# Reading the interface between a minibinder and ribosomal protein uL1

The starting design was a minibinder of 76 residues, modelled with a strand, its neighbouring loops and a helix lying against large ribosomal subunit protein uL1 from Candidatus Karelsulcia muelleri. All structures and binding effects described here are computed predictions, and none was measured in an experiment.

Target sequence: MKNKLYSIQEALVHMKKENKNKNYASIDIDLVLNIEYKTNNIPIRIQVNLPYGNGKKYKILSMVEKEKRNEIKKNNNIKIGFKKYIEKIQKGCTKFDILIATPKTMQSIVKLVKILGPKGLMPNTMLGTVNNNPQKIINEINRGKIFLKSDRYGIMHTSIGRINFTNTQILENLKSLLYILNMTKTQHLKGNLIKKIYISSTMGLSYRIKP

Starting design: MLPDRLEFREIAEMQYELLILFQGRRYRAKAVVHEDDRGLLSIDFYELTAQPEEPNAMTEFILRRVGPDQRRRYGR

Folding the sequences together gives this model.
């Protein structure tokens, strides 16, 4: 029913039935926020540590100076370098999800803002993606740290797991997300930041759940 | 408490040096101000002297002042 409020357990039962043959389908959340979207072109941005991650393996590019390269543990999802990736980015090649920089390398990376900005790939000191210890933020991302921002309609969209996650794992991920959002403050907020929550699988129906 | 205040200057294309007085605290910053992947105005800091307690509120404070100035400089 379109106006029915579901418990998260009810919604998960339906979604797991809808996706019985797709154990790796994403479980997504849409959060309708209490912000004025017509007069506000500035997104709300948050960081959330999902206790169980969301199942996505992020491709990380770590652009660090030569002396820091040995401080980073390599794996299949982590690329390390500097000057060669400046050239690749200048040619429009941005085959990564997250860019990590140091204060030193950021001096060069800021010159690429015309390419990285519109792709949402700029590192940021406030988010910890510009820092002197890249392995620290890499570990946080691998342990389930995600970055969220609202769109022009005041909606945040993210994955909080997969169909094969247990209901408890999805619930703990959602609790962490809602906790951070409820603690988030803006200059113009009246009342609660979160108005509506929808949970869905990628191809499935959307279920409204209680905030 | 002192009123919130922002002084900024563009030090290179889309790059700003910021002197920020926000909610009784002083910050010095360097940042890029640009459109993001959703077409929204965004700020990304590469130097920031302290983490604000209300980062979204400070970001809004900065962008409401820097955004119009940048739009004037680079056309519409």
């Amino acid at each position: 029913m379109k106006n029915k409020l579901y418990s998260i357990q009810e919604a998960l039962v339906h979604m797991k039935k809808e996706n019985k043959n797709k154990n790796y389908a994403s479980i997504d959340i849409d959060l309708v926020l209490n912000i004025e979207y017509k007069t506000n072109n500035i997104p709300i941005r948050i960081q959330v540590n999902l206790p169980y991650g969301n199942g996505k393996k992020y491709k990380i590019l770590s652009m660090v100076e030569k002396e820091k390269r040995n401080e980073i543990k390599k794996n299949n999802n982590i690329k390390i370098g500097f000057k060669k990736y400046i050239e690749k980015i200048q040619k429009g090649c941005t085959k990564f999800d997250i860019l990590i920089a140091t204060p030193k390398t950021m001096q060069s990376i800021v010159k690429l803002v015309k390419i990285l900005g519109p792709k949402g790939l700029m590192p940021n000191t406030m988010l910890g993606t510009v820092n002197n210890n890249p392995q620290k933020i890499i570990n946080e991302i691998n342990r389930g740290k995600i970055f969220l921002k609202s769109d022009r309609y005041g909606i945040m969209h993210t994955s909080i797991g997969r169909i094969n996650f247990t209901n408890t794992q999805i619930l703990e991920n959602l609790k962490s997300l809602l906790y951070i959002l409820n603690m988030t403050k803006t200059q113009h907020l009246k009342g609660n930041l979160i108005k509506k929550i929808y949970i869905s699988s990628t191809m499935g129906l959307s279920y409204r759940i209680k905030p | 408490m002192l009123p919130d205040r922002l002084e900024f200057r563009e030090i290179a294309e889309m790059q700003y040096e910021l002197l920020i007085l926000f909610q009784g605290r002083r910050y010095r910053a360097k940042a890029v101000v640009h459109e993001d992947d959703r077409g929204l105005l965004s700020i990304d800091f590469y130097e920031l002297t302290a983490q604000p307690e209300e980062p979204n509120a400070m970001t809004e404070f900065i962008l409401r002042r820097v955004g119009p100035d940048q739009r004037r400089r680079y056309g519409r």

The binder's fourth strand ran through the middle of the interface, where residues 41 to 46 made hydrogen bonds with the target's Asn41, Arg45, Asn124 and Thr125. On one side, the binder's Met14, Gln15, Val32, His34 and Tyr46 covered a helical patch that included the target's Val110 and Val113. On another, the binder's helix reached the target's Ile42, Met126 and the loop from Lys185 to His188. The loop leading into the fourth strand lay near the target's Lys149 and Arg152.

Each mutant carried one replacement and was compared with the running best, initially the starting design.

## 1. Ile43Thr

With Ile43Thr, in the binder's fourth strand, predicted affinity fell, and the starting design remained the running best. The backbone of Ile43 had hydrogen-bonded to the target's Arg45 and Asn124, whereas threonine kept only the bond to Asn124. The binder's Asp37 also lost contacts, including a salt bridge to the target's Lys149. Since position 43 bound through its backbone, the larger hydrophobic side chain may have helped indirectly by holding the strand in place.

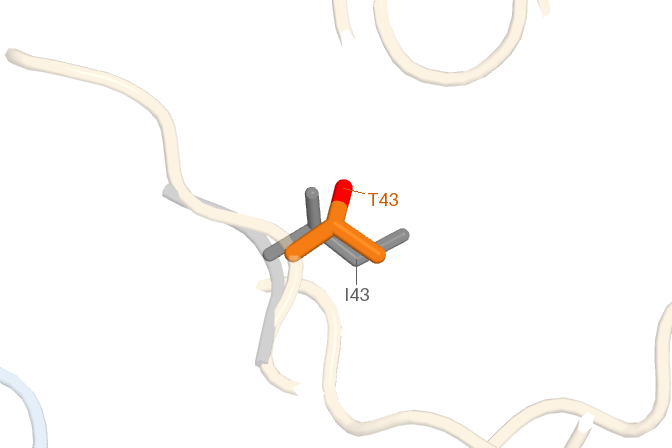
Ile43Thr is shown with the old side chain in gray and the new in orange; target residues, blue in these close-ups, are too distant to appear here. Dashes in these pictures mark polar contacts in a single prediction; some don't hold up in repeat predictions, and the text doesn't count them.

## 2. Leu41Lys

Leu41Lys, in the same strand, left predicted affinity about level and was not kept. The backbone hydrogen bond to the target's Asn41 survived, and lysine added some packing against that residue. Elsewhere, the binder's Asp36 lost its salt bridge to the target's Lys149. The bond at position 41 needed only main-chain atoms, which probably explains why a charged side chain was tolerated.

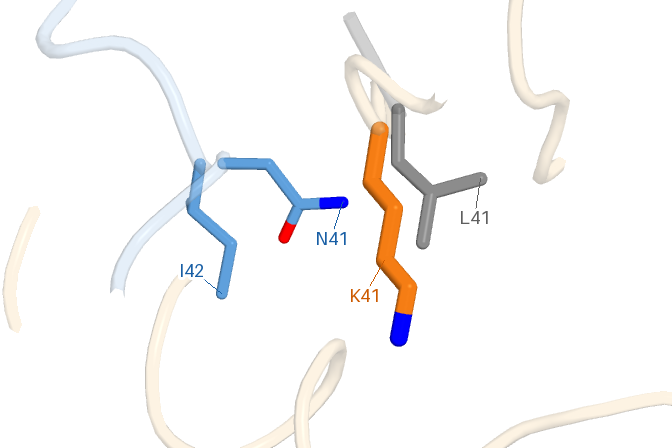
Leu41Lys is shown beside the target's Asn41 and Ile42.

## 3. Val32Tyr

Val32Tyr, in the binder's third strand, ranked worse and was set aside. Valine had nestled against the target's Val110 and Val113. Tyrosine kept Val113 but reached toward Gly117 instead of Val110, while the binder's Met14 and Gln15 lost their hold on the same patch. The ring was probably too bulky for this close fit, and the contacts gained elsewhere did not compensate.

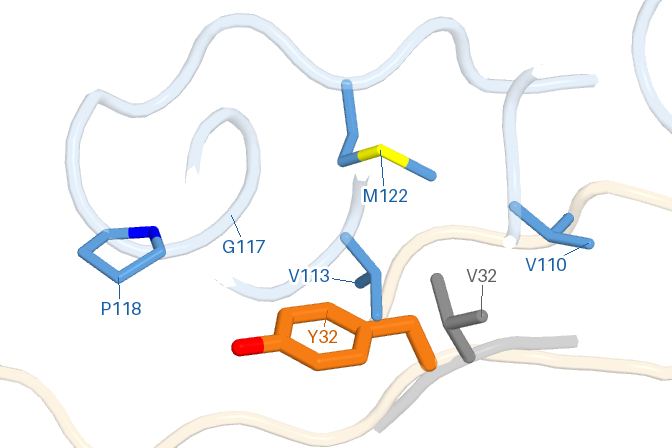
Val32Tyr is shown with the target's Val110, Val113, Gly117, Pro118 and Met122.

## 4. Arg38Asp

Arg38Asp, in the loop before the fourth strand, brought a predicted gain and became the running best. Arginine had touched the target's Lys149 and Asp151 and made hydrogen bonds with Lys149 and Arg152, but it also placed a positive charge close to that of Lys149. Aspartate simply rested against Arg152. The binder's Asn56 gained contact with the target's Thr184, while the binder's Asp37 lost its salt bridge to Lys149.

So the design improved despite giving up hydrogen bonds. The likely reason was electrostatic, since an acid suits a surface bearing lysine and arginine better than another positive charge does.

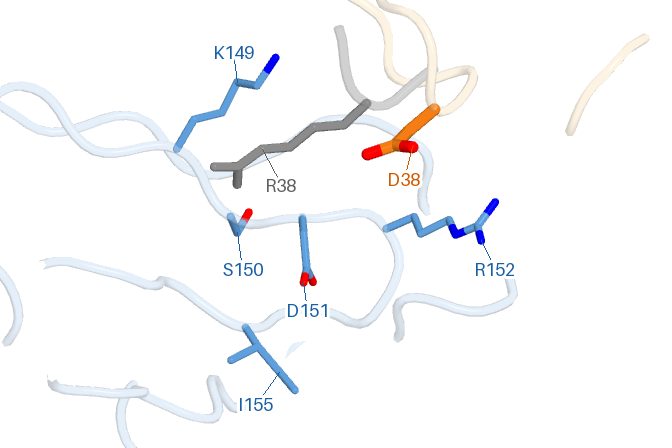
Arg38Asp is shown with the target's Lys149, Ser150, Asp151, Arg152 and Ile155.

## 5. Glu35Gln

Glu35Gln, in the third strand, scored about level with the running best and was not adopted. Both side chains only grazed the target's Gly117 and Pro118. With no charged partner in contact, removing the negative charge apparently cost little.

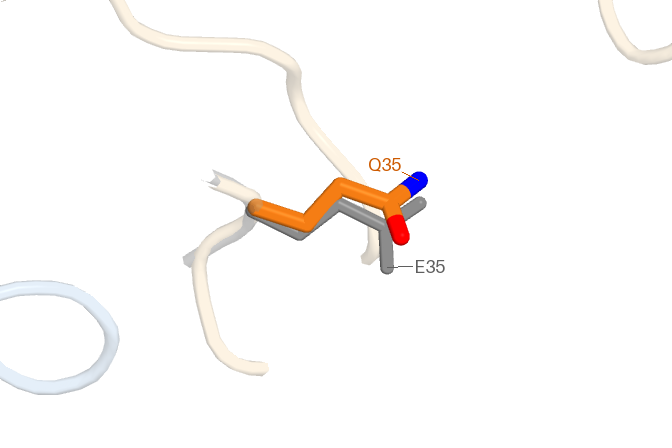
Glu35Gln is shown with no target residue near enough to draw.

## 6. Lys30Arg

Predicted affinity held steady with Lys30Arg, also in the third strand, so lysine stayed. Neither residue made lasting contact with the target, and the replacement preserved the positive charge, leaving little for the interface to respond to.

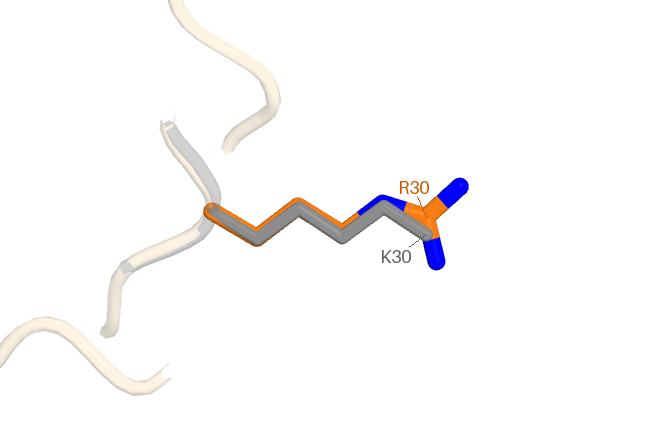
Lys30Arg is shown without target residues, as none lies close by.

## 7. Ser42Asn

With Ser42Asn, in the fourth strand, predicted affinity rose, and this mutant became the running best, carrying Asp38 with it. Serine had hydrogen-bonded to the target's Arg45 in the starting design, but after Arg38Asp it only brushed Arg45 and Lys149. Asparagine restored a hydrogen bond to Arg45, although the binder's Leu41 lost some packing against the target's Asn41. The longer side chain, whose amide oxygen can accept a hydrogen bond from arginine, plausibly spanned the gap better.

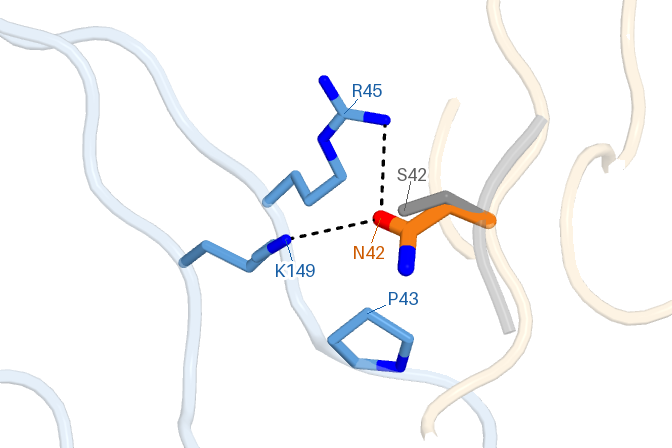
Ser42Asn is shown with the target's Pro43, Arg45 and Lys149.

## 8. Glu54Asp

Glu54Asp, in the loop before the binder's helix, ranked about the same and was not carried forward. Either acid lay against the target's Lys185, so the extra length of glutamate seemed unnecessary. A salt bridge appeared elsewhere, between the binder's Asp38 and the target's Arg152, but brought no clear predicted gain.

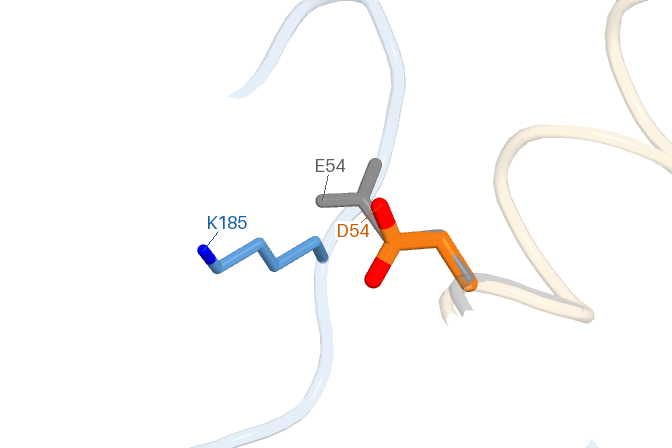
Glu54Asp is shown next to the target's Lys185.

## 9. Tyr74His

Tyr74His, near the far end of the binder's helix, produced neither a predicted gain nor a loss, and tyrosine was retained. Both rings stayed clear of the target, so their different size and polarity had no partner to act on.

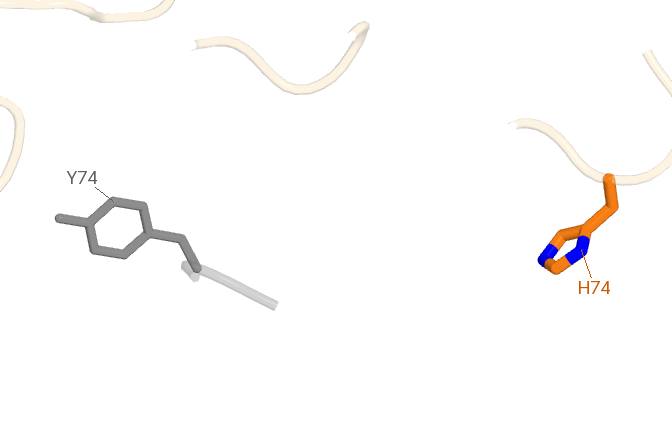
Tyr74His is shown with the old binder laid onto the new pose and no target residue close enough to draw.

## 10. Glu13Asp

The loop replacement Glu13Asp scored on a par with the running best, which stayed as it was. Aspartate preserved the salt bridge that glutamate had made with the target's Lys114. A lysine side chain is long and flexible, and could presumably meet either acid.

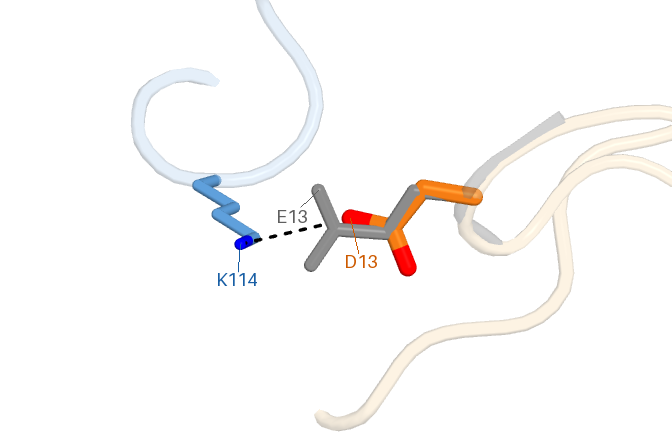
Glu13Asp is shown with the target's Lys114.

## 11. Asp37Glu

Predicted affinity was essentially unchanged by Asp37Glu, in the loop before the fourth strand, and the mutant was dropped. Both residues lay against the target's Pro118 and shared a backbone hydrogen bond with it, an arrangement that should depend little on side-chain length. The salt bridge from the binder's Asp38 to the target's Arg152 appeared again, still without a better ranking.

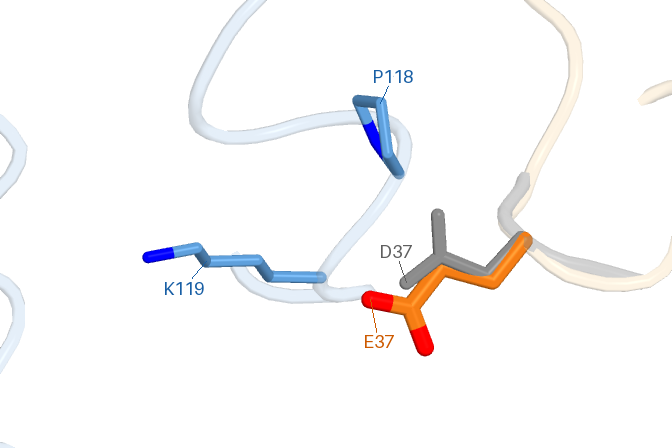
Asp37Glu is shown beside the target's Pro118 and Lys119.

## 12. Arg71Tyr

Arg71Tyr, late in the binder's helix, ranked alongside the running best without displacing it. Arginine had only skimmed the target's Asn41, and tyrosine made no persistent contact. Even a sharp change of chemistry seemed to matter little at this fringe.

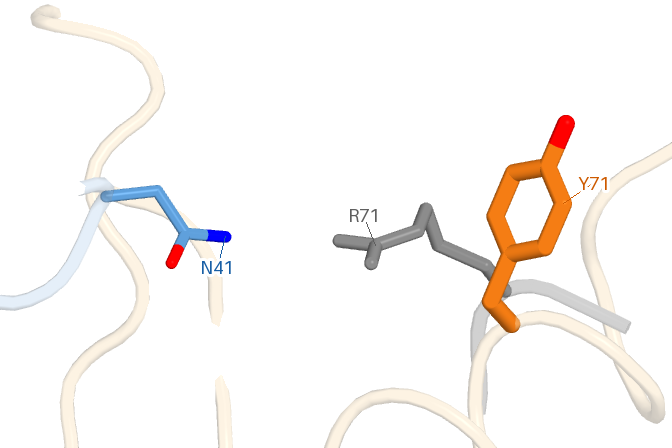
Arg71Tyr is shown with the target's Asn41.

## 13. Leu41Ile

Leu41Ile, in the fourth strand, made no appreciable difference to predicted affinity, so leucine remained. The backbone hydrogen bond to the target's Asn41 persisted, and the binder's Asp36 picked up contact with the target's Pro118. Together with the earlier lysine mutant, this suggested that position 41 contributed mainly through its backbone.

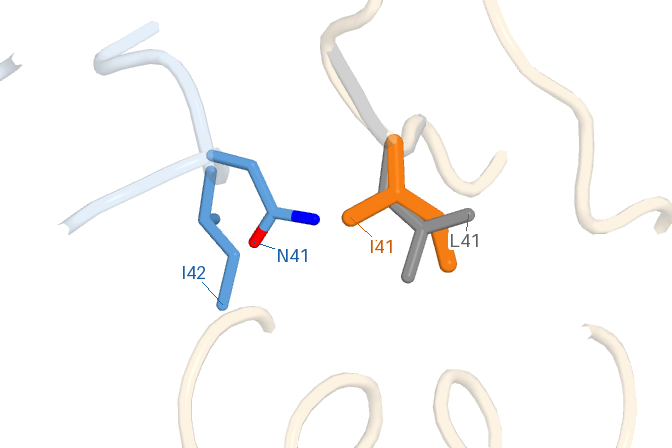
Leu41Ile is shown beside the target's Asn41 and Ile42.

## 14. Glu60Asp

Glu60Asp, in the binder's helix, scored about the same as the running best and was not kept. Glutamate had hydrogen-bonded to the target's His188 and the backbone of Gln187, while the shorter aspartate hardly reached them. The binder's Ala57 and Phe61 also lost contacts with that target loop, and its Thr59 gained one with the target's Met126. The contacts did not readily explain why so much loosening carried no predicted cost.

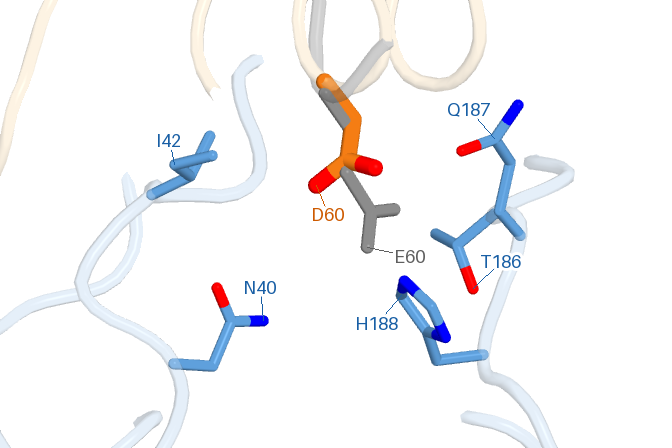
Glu60Asp is shown with the target's Asn40, Ile42, Thr186, Gln187 and His188.

## 15. Asp44Ile

Asp44Ile, in the fourth strand, gave a predicted loss and was discarded. Aspartate had formed a salt bridge with the target's Arg45 and a hydrogen bond with Asn124. Isoleucine still lay against the target's Met122 and Asn124, but its hydrocarbon side chain could make neither polar interaction. Farther off, the binder's Asp37 let go of the target's Pro118, and the binder's Met14 let go of Val113. Packing alone apparently could not stand in for the carboxylate.

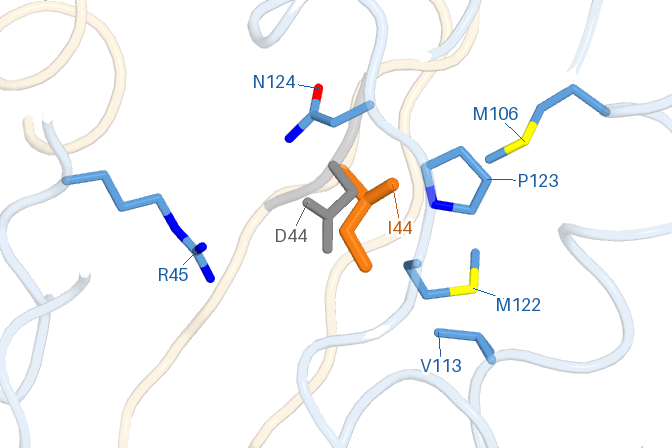
Asp44Ile is shown with the target's Arg45, Met106, Val113, Met122, Pro123 and Asn124.

## 16. Gln15Val

With Gln15Val, in the binder's second strand, predicted affinity stayed roughly where it was, and glutamine was retained. Both residues leaned against the target's Val110, and the more hydrophobic one offered no evident advantage. Backbone hydrogen bonds from the binder's Ala57 and Phe61 to the target's Lys185 and Gln187 disappeared, again without a clear penalty.

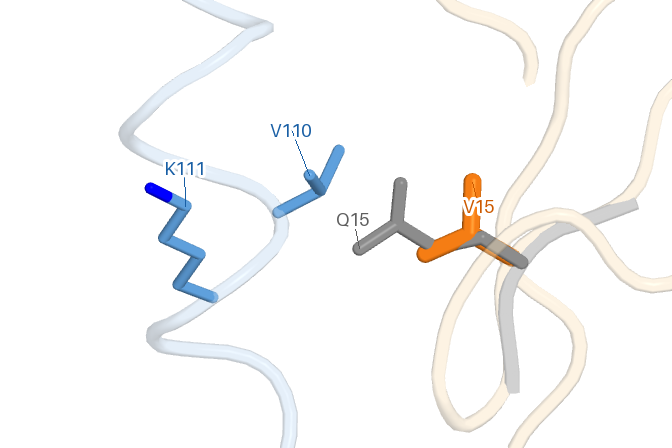
Gln15Val is shown with the target's Val110 and Lys111.

## The resulting design

The best design overall combined Arg38Asp and Ser42Asn. It ranked better than the starting design, and its interface was predicted with confidence.

Final design: MLPDRLEFREIAEMQYELLILFQGRRYRAKAVVHEDDDGLLNIDFYELTAQPEEPNAMTEFILRRVGPDQRRRYGR

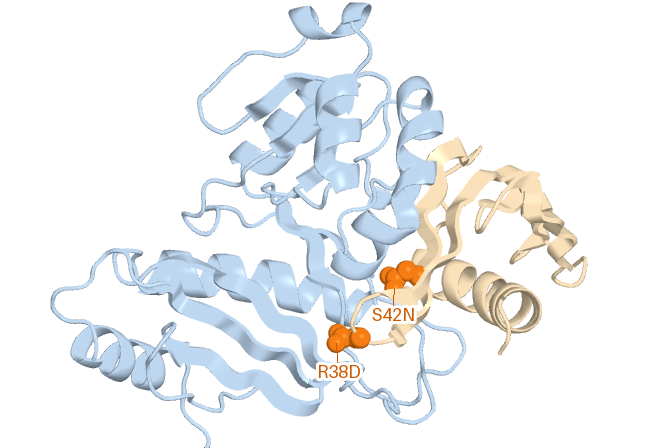
The whole final complex is shown with the target in pale blue, the binder in pale orange and the side chains that differ from the start as orange spheres.

## What this target wants from a binder

The predictions favored a central strand with well-matched polar partners for the target's Arg45. On the binder, that meant asparagine at 42, aspartate rather than a hydrophobic residue at 44, and isoleucine rather than threonine at 43, probably to support the backbone bonds. The binder's Phe45 and Tyr46 extended this contact to the target's Met126 and Met106, though neither was varied.

Beside the target's Lys149 and Arg152, the predictions favored aspartate over arginine at binder position 38. Against the target's Val110 and Val113, they favored a compact valine at binder position 32. Binder positions 13, 37, 54 and 60 accepted either acid, positions 15 and 41 tolerated different chemistries, and replacements at the fringe or away from the interface changed little.

The features to avoid, judged by predicted affinity, were a positive charge at binder position 38, a bulky ring at 32, and changes at 43 or 44 that cost the strand its bonds to the target's Arg45.